The target is a bacterial PhnB-like domain-containing protein.

Target sequence: MARVCTYLNFARETEAAFEHYRTIFGGDFLGKVHRFRDVPTMPGQPAIEEADANLIMHIELELLGGHVLMGTDAPECMGFTITQGNNVHIHLEPDSRAEGDRLFAALSDGGTPEMPMQEVFWGAYFGSLTDRFGIKWMINVPGTATM

Starting nanobody, numbered sequentially along the chain: EVQLVESGGGLVQPGGSLRLSCAASGRTLSSGLTAWYRQAPGKGRELVAGITILGRTAYADSVKGRFTISRDNAKNTLYLQMNSLRPEDTAVYYCAASRFGFIHLYALVEELLDYWGQGTLVTVSS

Predicted complex (target, then binder):
Amino acid sequence: MARVCTYLNFARETEAAFEHYRTIFGGDFLGKVHRFRDVPTMPGQPAIEEADANLIMHIELELLGGHVLMGTDAPECMGFTITQGNNVHIHLEPDSRAEGDRLFAALSDGGTPEMPMQEVFWGAYFGSLTDRFGIKWMINVPGTATM
Amino acid sequence: EVQLVESGGGLVQPGGSLRLSCAASGRTLSSGLTAWYRQAPGKGRELVAGITILGRTAYADSVKGRFTISRDNAKNTLYLQMNSLRPEDTAVYYCAASRFGFIHLYALVEELLDYWGQGTLVTVSS
Repeated sequence: MARVCTYLNFARETEAAFEHYRTIFGGDFLGKVHRFRDVPTMPGQPAIEEADANLIMHIELELLGGHVLMGTDAPECMGFTITQGNNVHIHLEPDSRAEGDRLFAALSDGGTPEMPMQEVFWGAYFGSLTDRFGIKWMINVPGTATM
Repeated sequence: EVQLVESGGGLVQPGGSLRLSCAASGRTLSSGLTAWYRQAPGKGRELVAGITILGRTAYADSVKGRFTISRDNAKNTLYLQMNSLRPEDTAVYYCAASRFGFIHLYALVEELLDYWGQGTLVTVSS
């Protein structure tokens, strides 16, 4: 079956972010959590430095609706630069306003509410936020009324 | 269904060249980590070369400077250009790909390569 997944890149925060998300969404990590110390020596590459050994090379977490969130650490010492933008949000549609409020509060903890959960002109209960790891979320509970 | 089909193997003299191709169907090769592995008789599979979705490449020390991995996205095909071939390059060469878009060369491990071809034999002998 074809599917869509979301792959997140952090400089060094992937483990903290994914533990936070697991607590919020209640799912489990799928398969093995791969750390850089767990991989064999790379051909033609220097050995992994101790400071990087425990960073996440690959991790997977199941979210609501069976959507899989994936992540990796891409630190500067490995030649990466992570830039946080403002033009992508992960859109969530939980089953109830209460679950919407819970997700909003939990995801925005330590982050920045952009728009608090509120009734909006298209008839939904909606909010948006940037979490403490720089990931942007929208939470939309469809209403019973059409605008 | 994802399928990888290697071609271009054969018999070649030491110092010669071959170009291996891996045609993919059911998946766009640029969506994942792709690699060439080889297995000599009586030995385990070993990484030859790999390329990430960002185009970073790695090579086994034994082939560095002689082999070049490349990807043609329009043809959905992975290549291995093998120059200055030696008898120790004799092996079955396998194309492999991950289902995920890994950006790290460290993901070039068999456990994270979900799709494998059937292999093409390269024999280097006088």

All structures and changes in binding described here were predicted by computation, not measured.

## Step 1: A58N and G101P

With A58N in CDR2 and G101P in CDR3, predicted binding was stronger than at the start. Neither original residue had a steady contact. The new N58 hydrogen-bonded to the backbone of target P43, and P101 rested against target Y7, perhaps also stiffening the loop. Binder L105 and Y106 picked up target Q45, and binder H104 reached target M57, while Y106 lost target V39. Both swaps were carried forward, their separate contributions unknown.

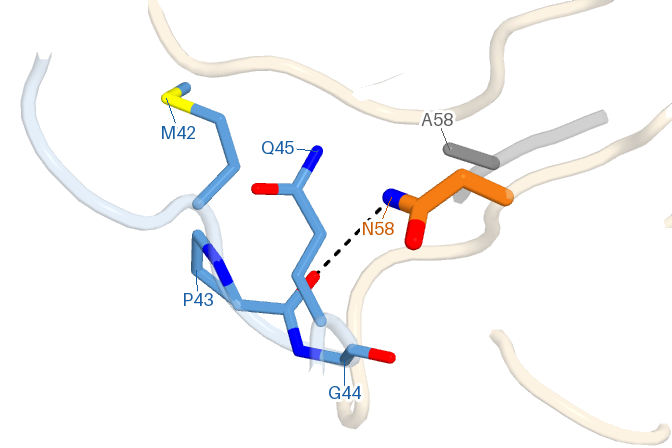
A58N beside target M42, P43, G44 and Q45, with the old side chain gray, the new one orange and target residues blue. Throughout, dashed lines are the polar contacts of just the one model drawn; the description keeps to bonds found in a majority of the models.

## Step 2: R56F and L112N

Predicted affinity decreased sharply with R56F in CDR2 and L112N in CDR3. Binder R56 had hydrogen-bonded to the backbone of target M78 and G79 and lain against G79 and F80, while binder L112 had touched target H34. A phenylalanine side chain cannot donate those bonds. That may explain the loss, but the variant had no reliable modelled pose to inspect.

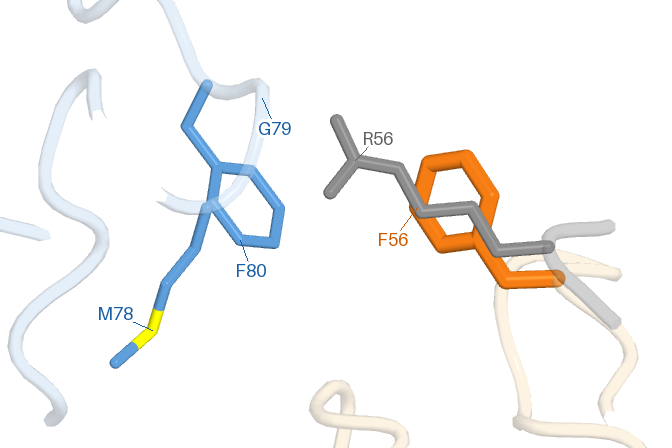
R56F near target M78, G79 and F80.

## Step 3: H104V and E111S

The CDR3 swaps H104V and E111S were far inferior by the score to the best design so far. Binder H104 had nestled among target F36, M57 and F80, hydrogen-bonding to T72 and the D73 backbone. Binder E111 had only grazed target K32 and H34. The complex could not be modelled confidently, but the short, nonpolar valine is the likelier cause.

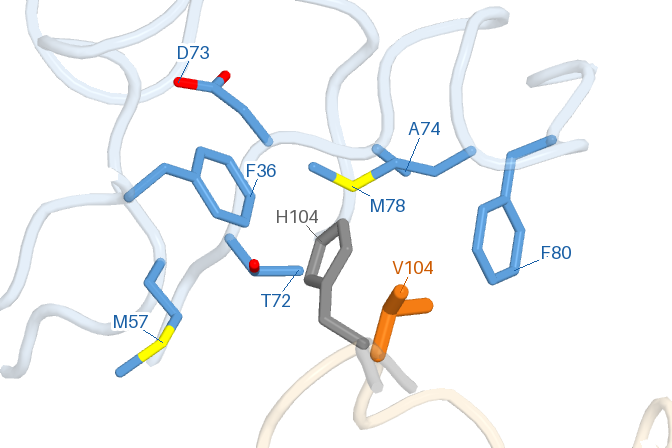
H104V among target F36, M57, T72, D73 and F80.

## Step 4: R56Y and F100N

Combining R56Y with F100N in CDR3 made predicted binding much weaker. Binder F100 had lain across target H58, E60 and M70, a surface asparagine would cover less fully. Tyrosine probably could not reproduce arginine's bonds to the target backbone either. With no dependable pose, the two effects could not be separated.

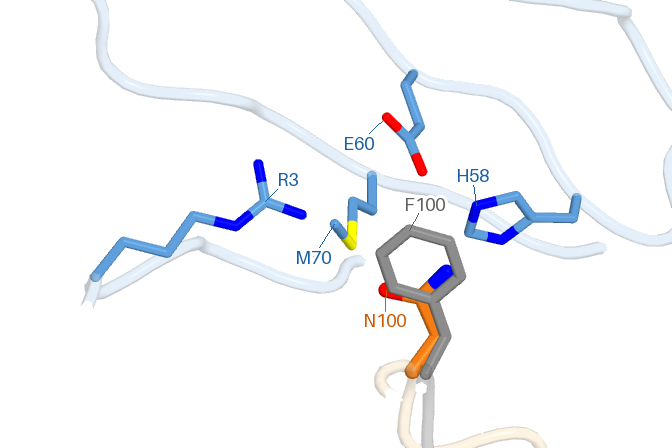
F100N near target R3, H58, E60 and M70.

## Step 5: I103N and L108Q

I103N and L108Q, both in CDR3, were expected to hurt binding badly. Binder I103 had made hydrophobic contact with target F80, whereas binder L108 had only brushed target Q45. The new placement was uncertain, but a polar amide would plausibly suit the aromatic ring less well than isoleucine did.

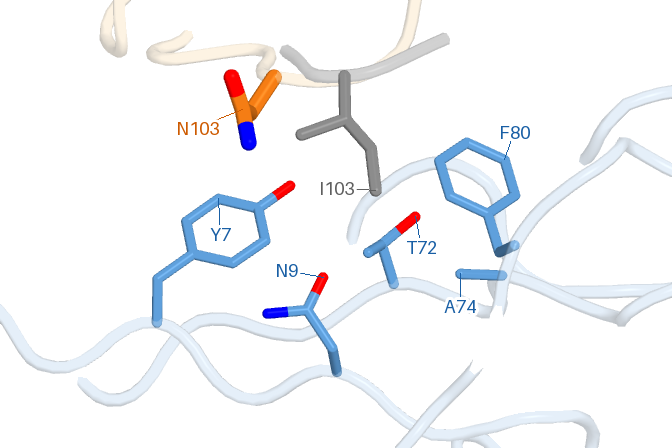
I103N with target Y7, N9, T72, A74 and F80.

## Step 6: H104Q and L105Y

Predicted binding was far weaker after the adjacent swaps H104Q and L105Y, and no convincing complex emerged. Glutamine can form hydrogen bonds, but lacks the flat ring that histidine had set against target F36 and F80. Binder L105 had bonded to target Q45 through its backbone, which tyrosine could do in principle, though its bulk may have interfered.

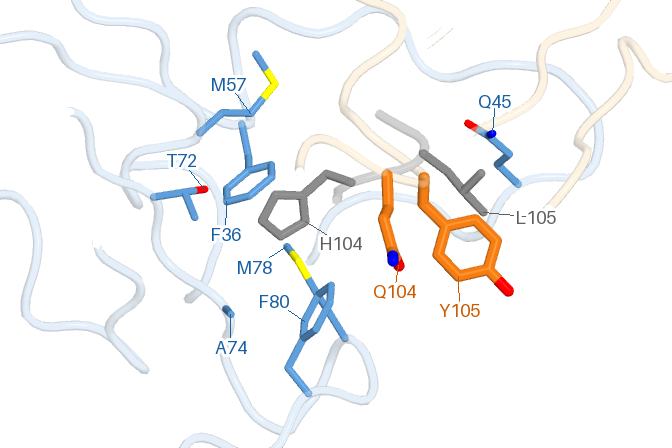
H104Q and L105Y with target F36, Q45, M57, T72 and F80.

## Step 7: R56S and L108T

R56S with L108T decreased predicted affinity, so the step 1 variant remained the best design so far. Serine is probably too short to reach the backbone of target M78 and G79, while binder L108 had little contact to lose. The pose was unresolved, and the contacts do not explain why this loss was milder than in steps 2 and 4.

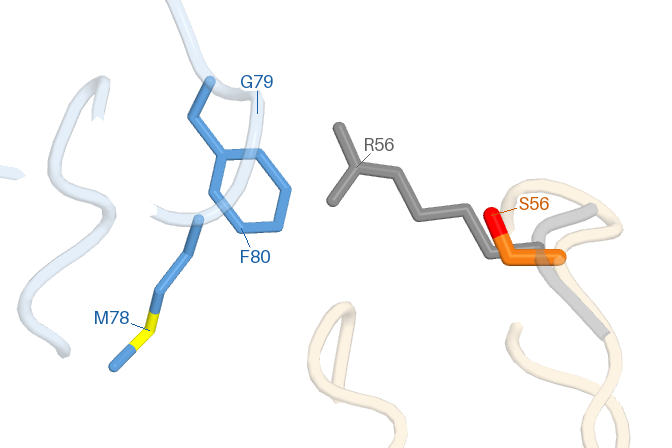
R56S beside target M78, G79 and F80.

## Step 8: L29S and I103L

The variant carrying L29S in CDR1 and I103L was much inferior by the score. Binder L29 had no lasting contact with the target, although it might have supported its own loop. Leucine at binder position 103 kept the hydrophobicity but moved the branch point, possibly spoiling the fit against target F80. No trustworthy pose was available to check this.

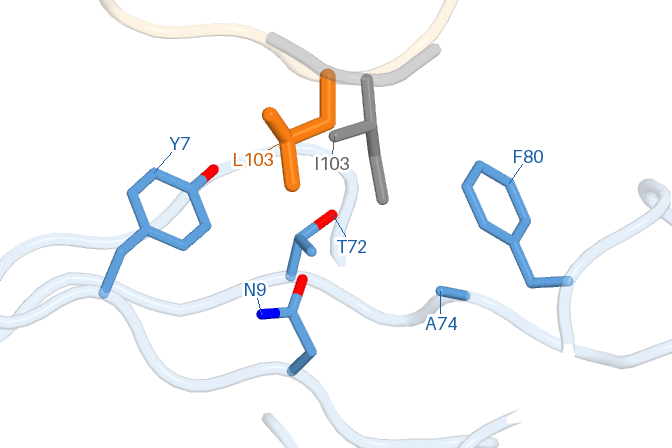
I103L near target Y7, N9, T72, A74 and F80.

## Step 9: I103L and L112T

Paired instead with L112T, I103L again came with a large decrease in predicted affinity and no clear binding mode. The repeat suggests that binder position 103 needs isoleucine's particular shape. It is not proof, since shortening binder L112 could also have cost its contact with target H34.

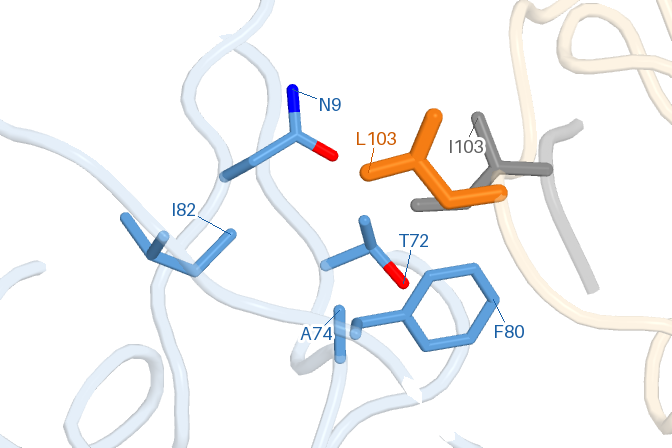
I103L near target N9, T72, A74, F80 and I82.

## Step 10: F100K and L105I

Predicted affinity increased greatly with F100K and L105I, and this became the best design so far. Where binder F100 had pressed against target H58, E60 and M70, K100 only skimmed target L30, K32, H34, H58 and E60. Binder I105 packed against target Q45 in place of the earlier backbone hydrogen bond.

The neighbours changed too. Binder P101 gained target H58 and M70, binder F102 gained target H34, and binder R99 no longer sat near the like-charged target R3. Removing the phenyl ring may have let the loop settle, with lysine suiting the acidic target E60, but neither swap was tested alone.

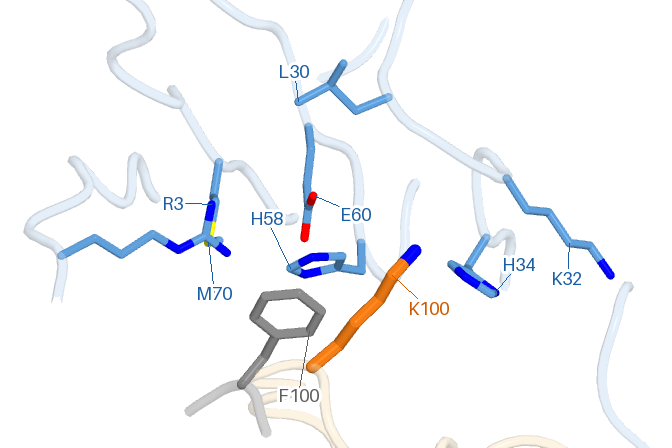
F100K with target R3, L30, K32, H34, H58, E60 and M70.

## Step 11: A107V and E111R

Against this new baseline, the CDR3 swaps A107V and E111R gave much weaker predicted binding. Binder A107 had sat against target M57, where valine's extra methyl groups may not fit. Binder E111 had only lightly touched target D38, so simple charge repulsion there would not explain a penalty for arginine. The new contacts could not be assigned reliably.

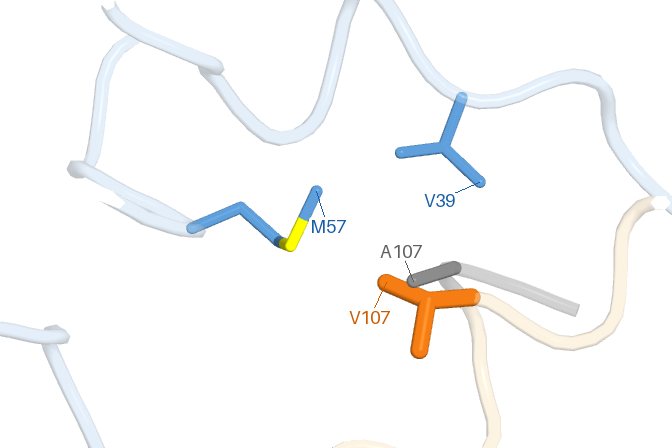
A107V beside target V39 and M57.

## Step 12: Y106T and A107V

Y106T together with A107V was expected to hurt severely. The large ring of binder Y106 had contacted target F36, M42, Q45 and I48, a spread that threonine could hardly span. The model gave no firm placement, and both lost aromatic packing and crowding by valine are plausible causes.

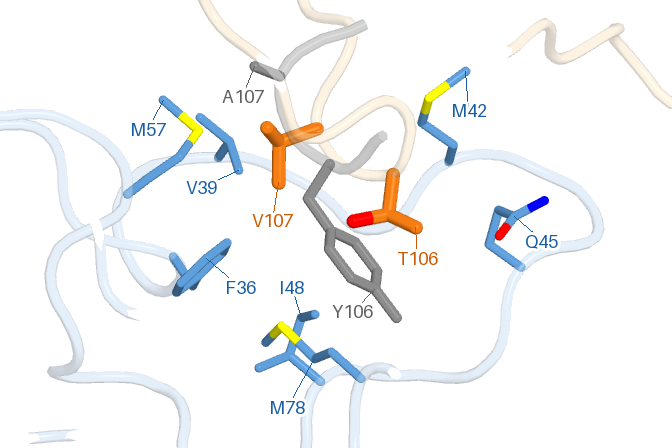
Y106T and A107V among target F36, V39, M42, Q45, I48 and M57.

## Step 13: R56N and F102T

A steep decrease in predicted affinity followed R56N and F102T. Binder F102 had leaned on target H34 and H58, and threonine offers those rings far less surface. Asparagine can donate hydrogen bonds but lacks arginine's reach toward target M78 and G79. Either could account for the result, as no credible pose was obtained.

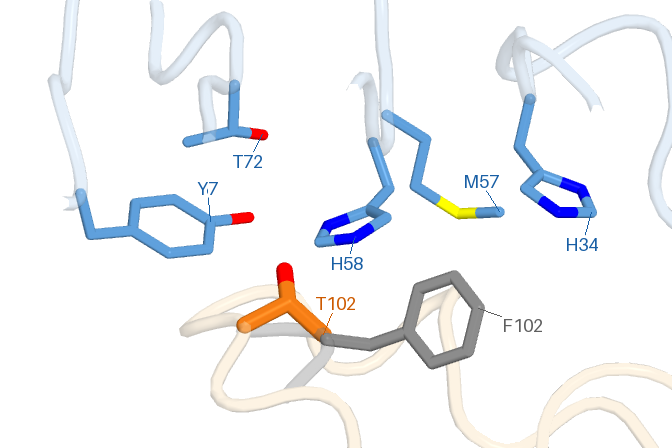
F102T near target Y7, H34, M57, H58 and T72.

## Step 14: H104M and L108F

H104M and L108F left the design far inferior by the score, without a well-defined complex. Methionine might keep some of histidine's packing, but hardly its hydrogen bonds to target T72 and D73. Binder L108 by now lay against target M42, so a bulkier ring there may have added to the cost.

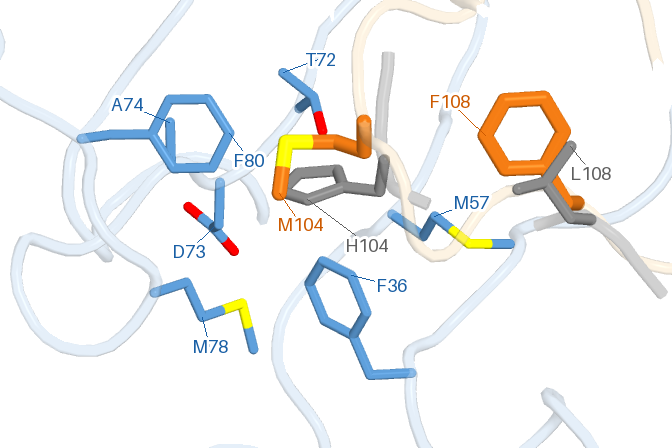
H104M and L108F, with target F36, M57, T72, D73 and F80.

## Step 15: P101I and H104V

With P101I and H104V, predicted binding was much weaker and the pose uncertain. Binder P101 had touched target Y7, H58 and M70, and isoleucine would release its backbone constraint. Valine at binder position 104 echoed step 3, consistent with a site that needs both a ring and polar atoms.

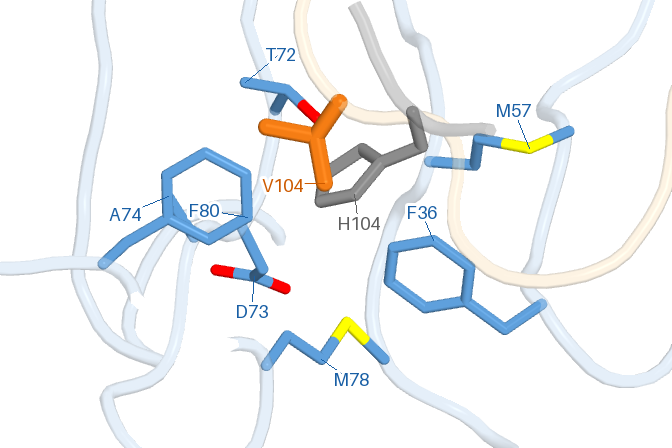
H104V surrounded by target F36, M57, T72, D73 and F80.

## Step 16: F102Y and I105P

F102Y and I105P decreased predicted affinity and were not kept. Binder Y102 held on to target H58 but lost H34, and binder P105 still touched target Q45. Elsewhere, binder P101 lost target H58, binder N58 gained packing against target Q45, and binder K100 formed a salt bridge with target E60. These gains apparently did not offset poorer packing around the target histidines, or possible strain from the added proline.

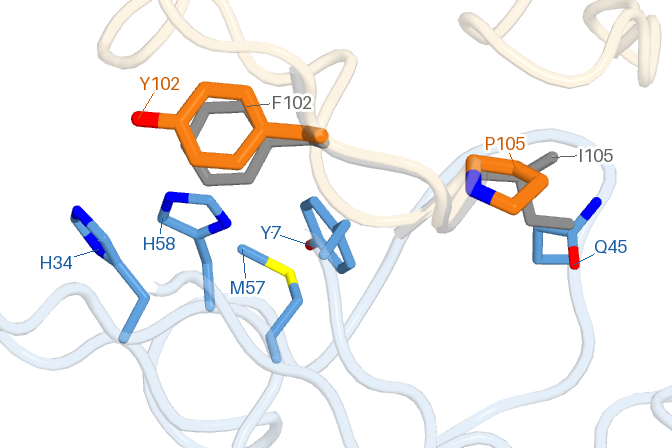
F102Y and I105P with target Y7, H34, Q45, M57 and H58.

## Step 17: F102L and L108Y

The pair F102L and L108Y was expected to hurt binding greatly. Leucine lacks the flat face that binder F102 had offered target H34 and H58, and tyrosine may be too large beside target M42. Both readings rest on the old contacts, because the variant could not be placed with confidence.

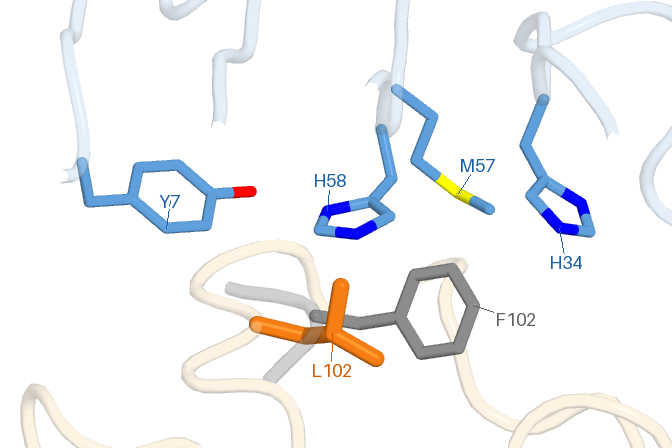
F102L beside target Y7, H34, M57 and H58.

## What this target wants

The best design overall came from step 10 and carried A58N, F100K, G101P and L105I. Its predicted binding was far stronger than the starting nanobody's, and its interface was modelled with moderate confidence.

Final sequence: EVQLVESGGGLVQPGGSLRLSCAASGRTLSSGLTAWYRQAPGKGRELVAGITILGRTNYADSVKGRFTISRDNAKNTLYLQMNSLRPEDTAVYYCAASRKPFIHIYALVEELLDYWGQGTLVTVSS

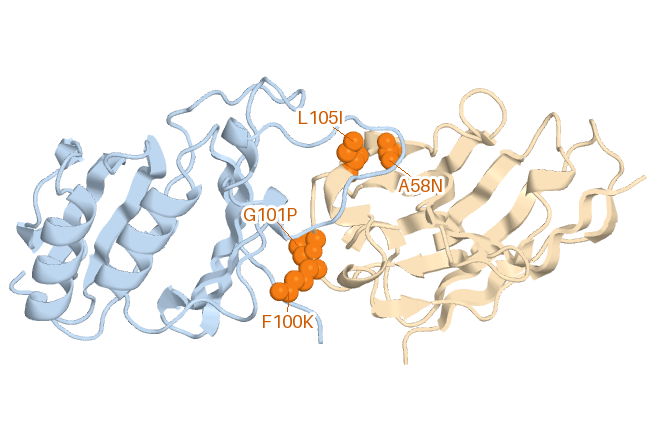
The whole final complex, with the target pale blue, the binder pale orange and side chains that differ from the start as orange spheres.

The predictions favor a closely fitted CDR3 centred on binder H104, whose ring packs among target F36, M57 and F80 while hydrogen-bonding to T72 and the D73 backbone. Before it, they favor proline at 101 against target Y7, H58 and M70, phenylalanine at 102 against target H34 and H58, and isoleucine at 103 against target T72 and F80. After it, they favor a large aromatic at 106, a small residue at 107, and aliphatic side chains at 105, 108 and 109 along the target loop from V39 to Q45. Binder position 100 need not be aromatic.

Outside CDR3, the favored side chains donate hydrogen bonds to the target's loop backbone: binder R56 to target M78 and G79, binder N58 to target P43, and the binder's framework K64 to target G44.

The predictions argue against replacing binder R56 or H104, reshaping F102 or I103 even conservatively, shrinking Y106, or enlarging A107 or L108. Because the swaps came in pairs, these preferences are inferences, best supported where different swaps at one position pointed the same way.